# Editing a minibinder against HypA

The target is hydrogenase maturation factor HypA from Alphaproteobacteria, and the binder is a 94-residue minibinder.

Target sequence: MHEFSVCQALMEQVTVIADQHPGGRIVGIHLYNGPLSGVDSTLLQHAFEFSKKETLFADCLLSIENHPLRVHCRNCLNDREIAVNDWTCPVCASLDTEVIGGEELILAQVQLDVP

Starting design: GIYSAEVVDEDGNTLVLEIYKGKYFIYMVDKNLNVLGAVIINEDDEDVEYYSAKSENPEFSKAKLEKESDDYYIITLYDEDGNEVKTFRIPAPQ

This is the structural model for those sequences.
Amino acid sequence: MHEFSVCQALMEQVTVIADQHPGGRIVGIHLYNGPLSGVDSTLLQHAFEFSKKETLFADCLLSIENHPLRVHCRNCLNDREIAVNDWTCPVCASLDTEVIGGEELILAQVQLDVP
Amino acid sequence: GIYSAEVVDEDGNTLVLEIYKGKYFIYMVDKNLNVLGAVIINEDDEDVEYYSAKSENPEFSKAKLEKESDDYYIITLYDEDGNEVKTFRIPAPQ
């Protein structure tokens, strides 16, 4: 369980981005979280709400969008979205699938309020 | 790197220690991952007595981290009045 450290690393990454836009205030962060990332979205949200106090993130809203697993079906030759509990292609029922997404926590957007 | 260690108490609550870039994160969660309290301690001089800001309505608001040995820390949790709430022995990073 390491969501507080993940939160700290996220805030550091966003600070680097914000420093490239002098005078900008950080008002929003949007994340995509895959089911295999090893990060609990609810706990990460709580860690952010605690960690943002008295920082440049004090007025920042964190939003986390949970994304499904994505696979490439080698029988259909197409990309599919699947549940973590069923690794078959939802179209052709093939087990010949390769994970191509849903394994990471992704920083999708940083919103700055520039005067 | 991130270091993380956990210990579960008699009530099924989990104490978590995380260490990242000179910060110690000490927090407790229930079985549903609700945060019961959290303290952030900044490492200054490798002094094991650290304090950080309170969270709202926590079961504890202060913590002390002490090195027991090369292998273990002792973490003591205190309420807002300074009364000891719980003490834990938790693995230290090698």

The binder lays its strands and loops against the target's N-terminus and helices. Binder Glu18 and Tyr20 lie along the target's first helix, Phe25 and Ala38 meet target Phe4, and several side chains surround target Met1.

All structures and changes in binding here are computed, not measured. Each design is compared with the working design, the best so far.

## p.Glu6Val

What happens when a first-strand glutamate becomes valine?

Prediction: Binding is much weaker. Binder Glu6 touches target Met1 and hydrogen-bonds to its backbone. Valine's side chain cannot make that bond, a plausible cause, although the new complex is too uncertain to inspect.

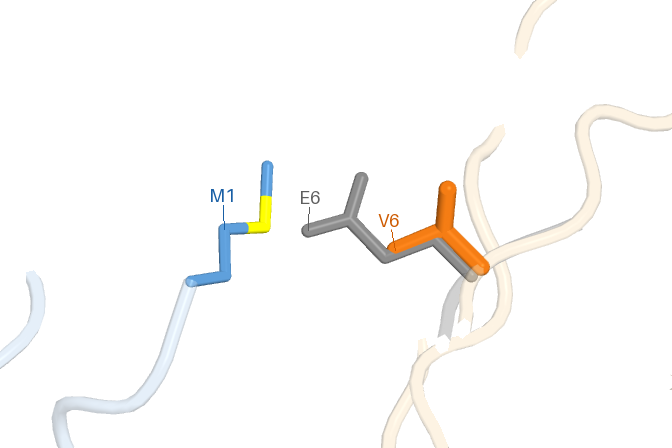
The p.Glu6Val edit beside target Met1, with the old side chain gray, the new one orange and target residues blue. Here and below, any dashes link polar atoms that lie close in one sampled model; the text goes by what most predictions agree on, which may be fewer bonds.

## p.Ser4Asp and p.Val39Ile

How do aspartate in strand 1 and isoleucine in strand 4 fare?

Prediction: Binding is stronger, and this becomes the working design. Binder Asp4 keeps serine's hydrogen bond to the target Met1 backbone and adds packing against Met1 and His2. Its carboxylate may suit the positive N-terminus. Neither residue at binder position 39 makes lasting contact, but that edit could contribute indirectly.

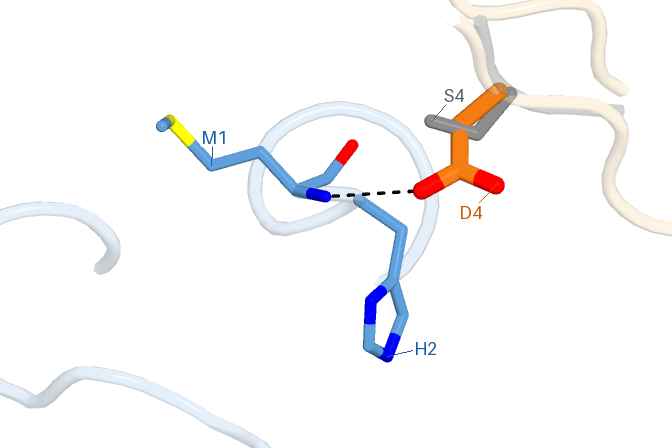
The p.Ser4Asp edit near target Met1 and His2.

## p.Lys23Thr and p.Tyr27Ala

What follows from shortening two side chains in strand 3?

Prediction: Binding weakens sharply. Binder Lys23 grazes target Gln8, whereas threonine has no lasting partner. Ala27 still meets target Phe4, but removing the ring probably leaves a gap. Binder Ile2 also loses target His2, and Leu33 loses target Met1.

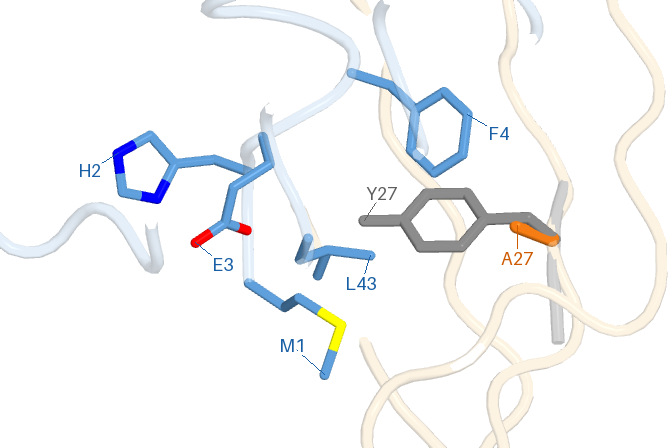
The p.Tyr27Ala edit among target Met1, Phe4 and Leu43.

## p.Val16Trp and p.Ser55Ile

What does extra bulk in strands 2 and 5 do?

Prediction: The pair is computed to be highly unfavorable. Binder Trp16 touches target Met1 as valine does, and Ile55 improves on serine's faint contact with target Phe50. However, binder Asp4 stops packing against Met1 and Glu6 loses it entirely, suggesting that tryptophan crowds the terminus.

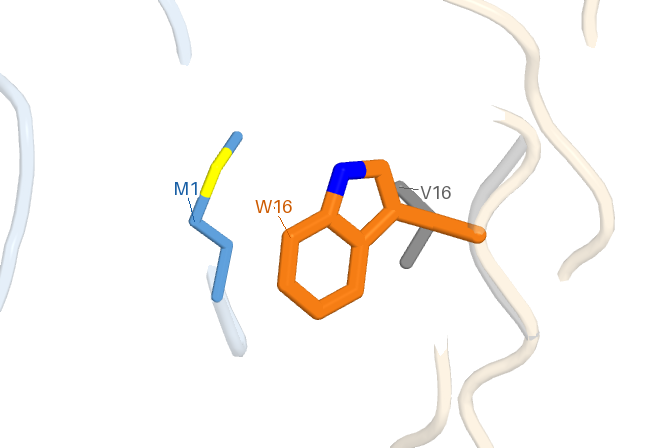
The p.Val16Trp edit beside target Met1.

## p.Ile19Tyr and p.Phe25Leu

What if strand 2 gains a ring while strand 3 loses one?

Prediction: Binding is far weaker. Either residue at binder position 19 only brushes target Ser5. Leu25 keeps the ring's partners, target Phe4 and Gln8, and adds Ser5, while binder Leu33 loses target Met1. These contacts do not explain so large a drop.

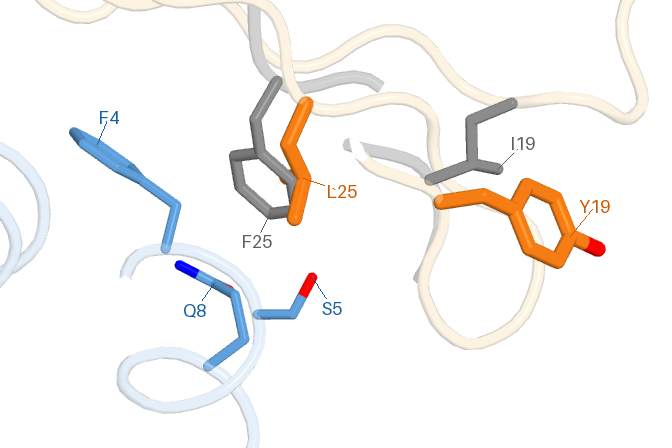
The p.Phe25Leu and p.Ile19Tyr edits near target Phe4, Ser5 and Gln8.

## p.Phe25Tyr

How does a hydroxyl on that ring affect binding?

Prediction: It weakens binding. Binder Tyr25 retains target Phe4 and Gln8, while Leu33 again loses target Met1. The hydroxyl finds no hydrogen bond across the interface and may be costly to bury.

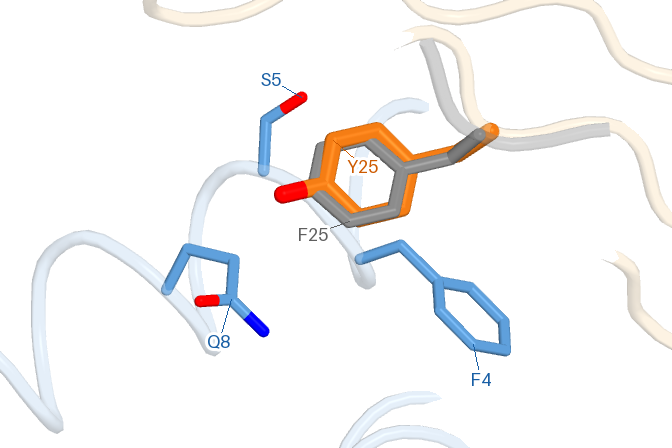
The p.Phe25Tyr edit near target Phe4, Ser5 and Gln8.

## p.Ile40Met and p.Glu56Asp

What comes of methionine in strand 4 and a shorter loop acid?

Prediction: The pair is computed to be favorable, and both edits enter the working design. Neither old residue holds the target steadily, but both new ones rest against target Phe50. Binder Phe25 now reaches it too, and Lys23 hydrogen-bonds to target Gln8. Fuller coverage of the Phe50 ring probably helps, though the edits' shares are unknown.

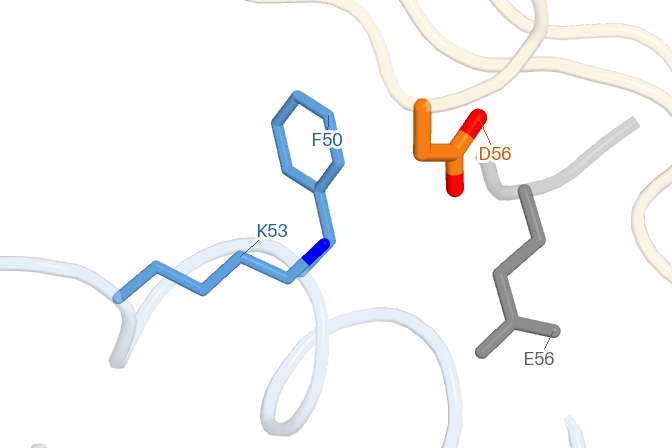
The p.Glu56Asp edit near target Phe50 and Lys53, with the old binder overlaid on the new pose.

## p.Tyr20Ile and p.Ile39Val

What if isoleucine replaces a strand 2 tyrosine and position 39 reverts?

Prediction: Binding is much weaker, with no reliable placement of the binder. Binder Tyr20 spans target Ser5, Gln8, Ala9 and Glu12, hydrogen-bonding to the last. Isoleucine lacks both its reach and its hydroxyl. Binder Ile39 only skims target Phe50, making tyrosine's removal the likelier cause.

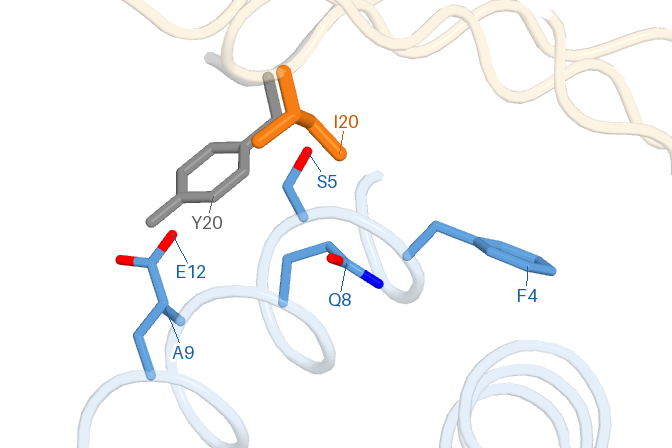
The p.Tyr20Ile edit along target Ser5, Gln8, Ala9 and Glu12.

## p.Val29Met and p.Ala38Gly

What happens when a strand 3 residue grows and a strand 4 residue shrinks?

Prediction: Binding falls steeply. Binder Met29 keeps valine's contact with target Met1 and adds Leu43. Gly38, however, gives up alanine's packing on target Phe4 and hardly reaches Phe50, which binder Phe25 and Met40 also lose. The missing methyl may loosen this hydrophobic cluster.

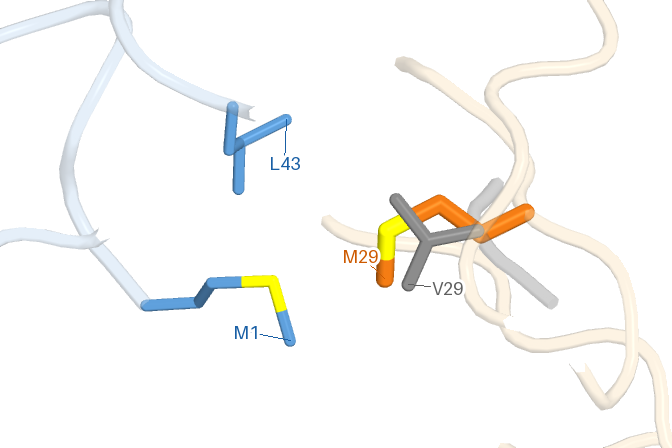
The p.Val29Met edit near target Met1 and Leu43.

## p.Ala38Phe and p.Lys54Phe

How do two new rings in strands 4 and 5 fare?

Prediction: They are computed to be unfavorable. Binder Phe38 keeps alanine's partners, target Phe4 and Phe50. Phe54 still touches Phe50 but lacks lysine's hydrogen bonds to the target backbone at Phe50 and Lys53. Binder Phe25, Met40 and Asp56 all lose Phe50, perhaps crowded out.

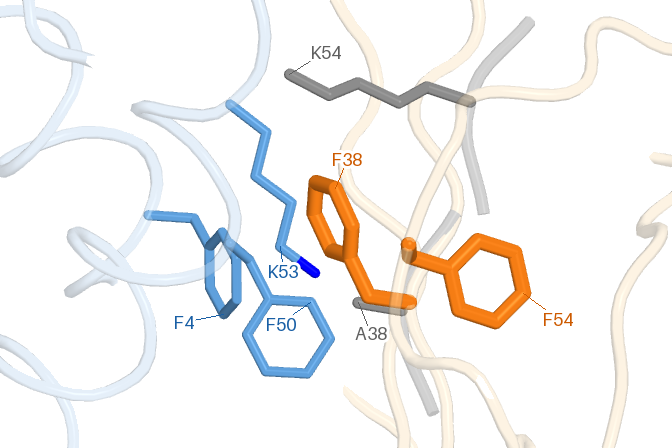
The p.Lys54Phe and p.Ala38Phe edits near target Phe4, Phe50 and Lys53, with the old binder overlaid on the new pose.

## p.Phe25Leu

What does leucine at position 25 do by itself?

Prediction: Binding is far weaker. Binder Phe25 now bridges target Phe4, Gln8 and Phe50, whereas leucine meets only Phe4 and Ser5. Binder Asp56 loses Phe50, and Lys54 its hydrogen bond there. A broad, flat ring seems to fit best, which may also account for the earlier leucine result.

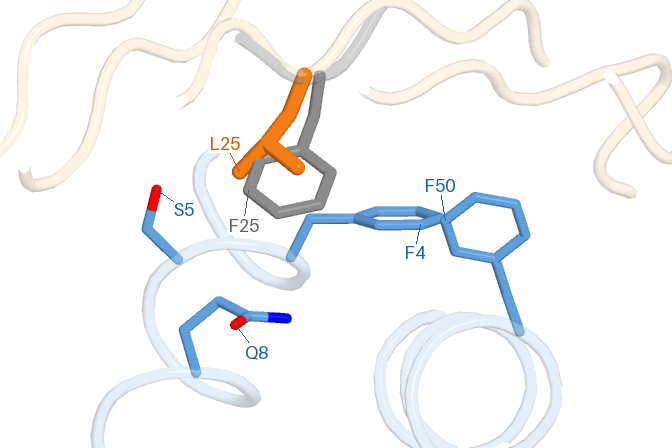
The p.Phe25Leu edit among target Phe4, Ser5, Gln8 and Phe50.

## p.Glu18Asp and p.Leu33Ile

What follows from a shorter acid in strand 2 and isoleucine in a loop?

Prediction: Binding weakens greatly. Binder Glu18 hydrogen-bonds to the backbone of target Glu3, Phe4 and Ser5, capping a helix start whose exposed amides suit a carboxylate. Aspartate misses Glu3, probably for lack of reach. Binder position 33 swaps target Asp40 for Leu43, and binder Lys54 loses target Phe50 and Lys53.

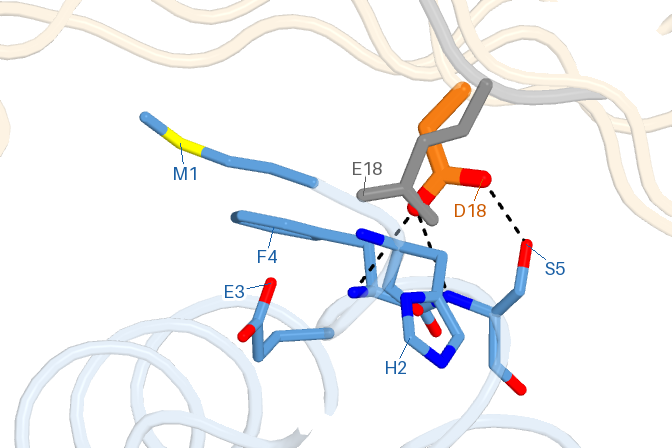
The p.Glu18Asp edit beside target Glu3, Phe4 and Ser5.

## p.Pro58Gly

What does replacing a loop proline with glycine do?

Prediction: Binding is stronger, so Gly58 joins the working design. Neither residue steadily touches the target, and binder Lys54 even loses its hydrogen bond to the target Phe50 backbone. The contacts leave the gain unexplained, though a more flexible loop might let its neighbors settle.

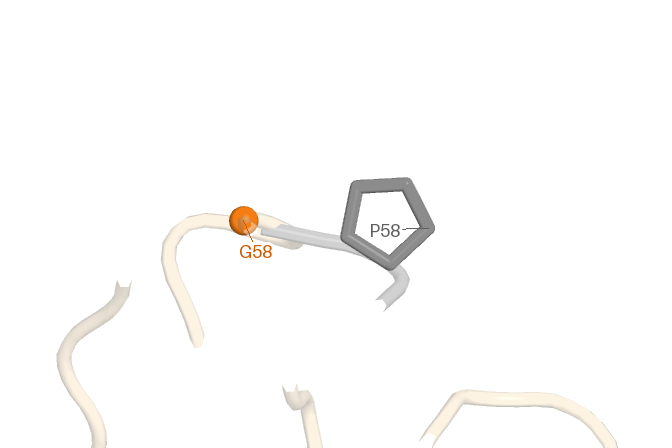
The p.Pro58Gly edit, with the old binder overlaid on the new pose and no target residue close enough to draw.

## p.Glu6Asp and p.Glu18Asp

What if two strand glutamates each lose a methylene?

Prediction: Binding is weaker. Binder Asp6 scarcely reaches target Met1 and lacks glutamate's backbone hydrogen bond. Asp18 again misses the target Glu3 backbone, although it avoids that residue's like charge. Both edits preserve charge, so length appears to matter.

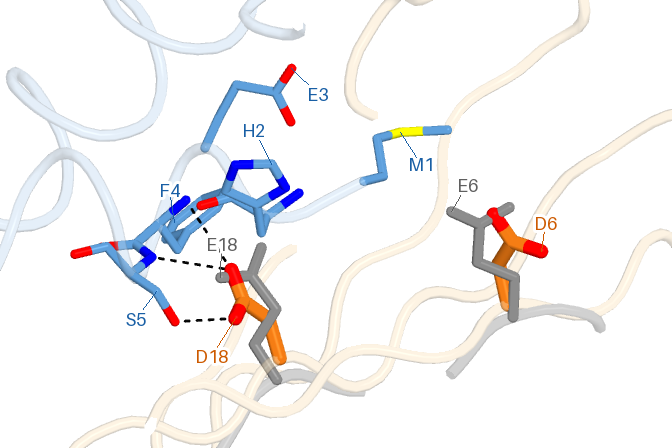
The p.Glu18Asp and p.Glu6Asp edits along target Met1 to Ser5.

## p.Glu18His and p.Met40Asp

How do histidine in strand 2 and aspartate in strand 4 fare?

Prediction: The pair is computed to be very unfavorable, and the binder's position is uncertain. Histidine probably cannot reproduce binder Glu18's helix cap. Aspartate puts a charge where binder Met40 lies against the nonpolar ring of target Phe50. Either could be responsible.

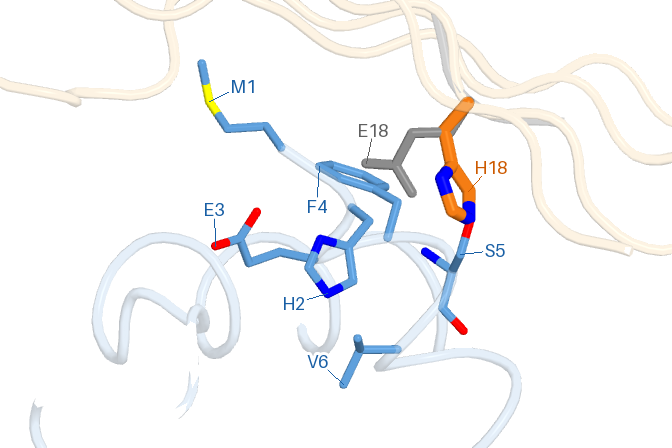
The p.Glu18His edit near target Glu3, Phe4 and Ser5, with the variant overlaid on the earlier design's pose.

## p.Glu18His and p.Ala38Phe

What if that histidine comes with phenylalanine at position 38?

Prediction: Binding is far weaker, again without a dependable structure. Binder Phe38 may crowd target Phe4 and Phe50, where alanine fits. Histidine is common to both unresolved designs, which points toward the loss of binder Glu18 without isolating it.

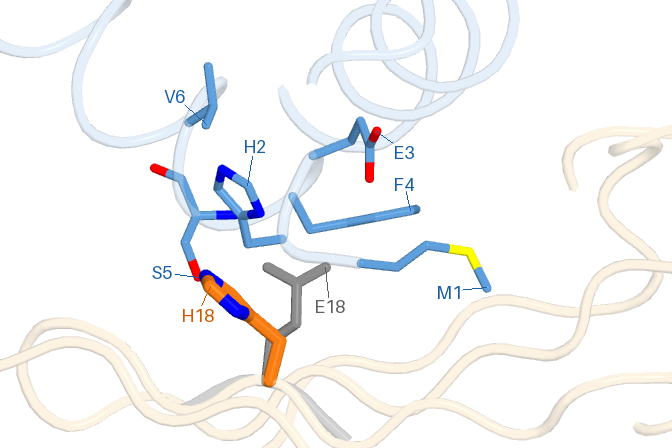
The p.Glu18His edit beside target Met1 to Val6, with the variant overlaid on the earlier design's pose.

## p.Leu33Glu

What happens when a loop leucine becomes an acid?

Prediction: Binding weakens. Binder Leu33 nestles against target Met1 and Asp40. Glutamate gives up that packing and brings a negative charge near Asp40, so repulsion probably adds to the cost, even though binder Tyr27 picks up Met1.

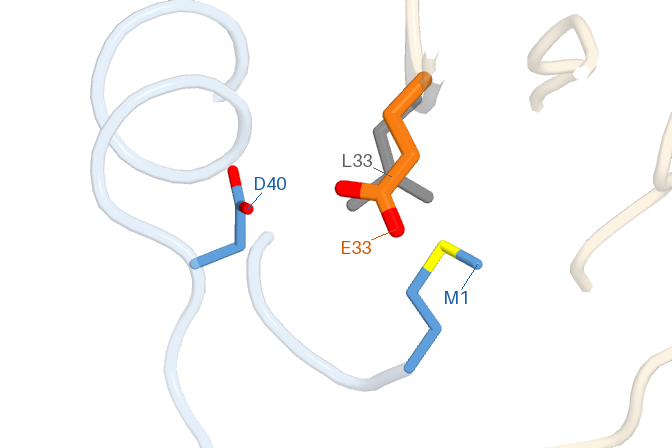
The p.Leu33Glu edit near target Met1 and Asp40.

## p.Lys21Gly and p.Asp56Glu

What comes of removing a loop lysine and restoring glutamate at position 56?

Prediction: Binding is much weaker. Glycine erases binder Lys21's salt bridge with target Glu12. Glu56 leaves aspartate's partner, target Phe50, and just brushes Lys53. Binder Lys23 also loses target Gln8, and Phe25 loses Phe50, so both edits may contribute.

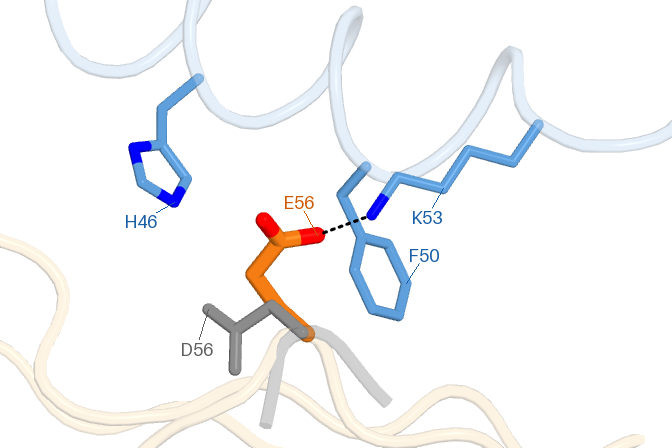
The p.Asp56Glu edit near target His46, Phe50 and Lys53.

## p.Glu18Asp and p.Tyr20Ile

What results from shortening two side chains in strand 2?

Prediction: The pair is computed to be strongly unfavorable, and no trustworthy pose emerges. Binder Glu18 and Tyr20 together hold the target's first helix from Glu3 to Glu12. Shorter replacements probably loosen both the cap and the packing along the helix.

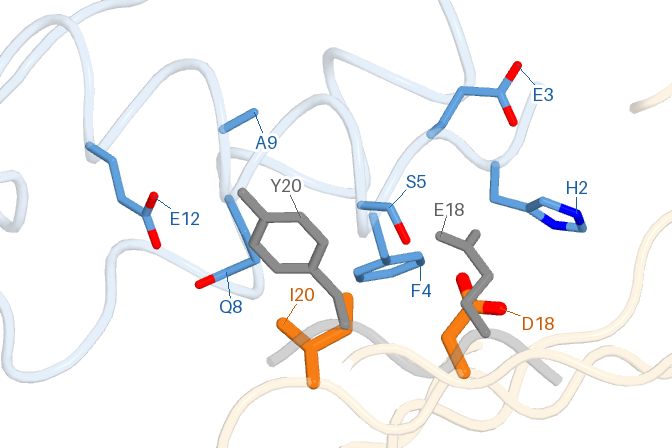
The p.Glu18Asp and p.Tyr20Ile edits along target Glu3 to Glu12.

## The final design

The best design carries p.Ser4Asp, p.Val39Ile, p.Ile40Met, p.Glu56Asp and p.Pro58Gly. Its predicted binding is far stronger than the starting design's, and its interface is modelled with confidence.

Final sequence: GIYDAEVVDEDGNTLVLEIYKGKYFIYMVDKNLNVLGAIMINEDDEDVEYYSAKSDNGEFSKAKLEKESDDYYIITLYDEDGNEVKTFRIPAPQ

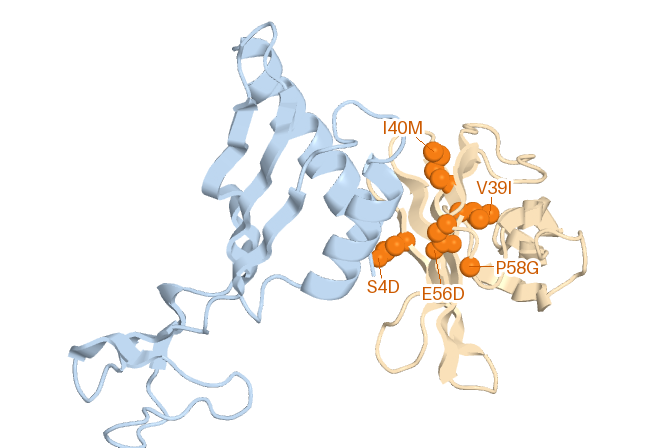
The final complex, with the target pale blue, the binder pale orange and side chains that differ from the start as orange spheres.

## What this target wants

At target Met1, the predictions favor binder Asp4 and Glu6 bonding to the backbone, with modest hydrophobic side chains at 16, 29 and 33. Along the first helix, they favor binder Glu18 as a cap, Tyr20 lying along the surface and Lys21 pairing with target Glu12.

Around target Phe4 and Phe50, they favor binder Phe25, Tyr27 and a small Ala38, with Met40, Lys54 and Asp56 covering Phe50. Glycine is preferred to proline at binder position 58, for unclear reasons.

Single edits argue against binder Val6, Leu25, Tyr25 and Glu33. Paired edits suggest, less certainly, avoiding shorter side chains at binder positions 18, 20, 21 and 27, bulky rings at 16 and 38, and glycine at 38.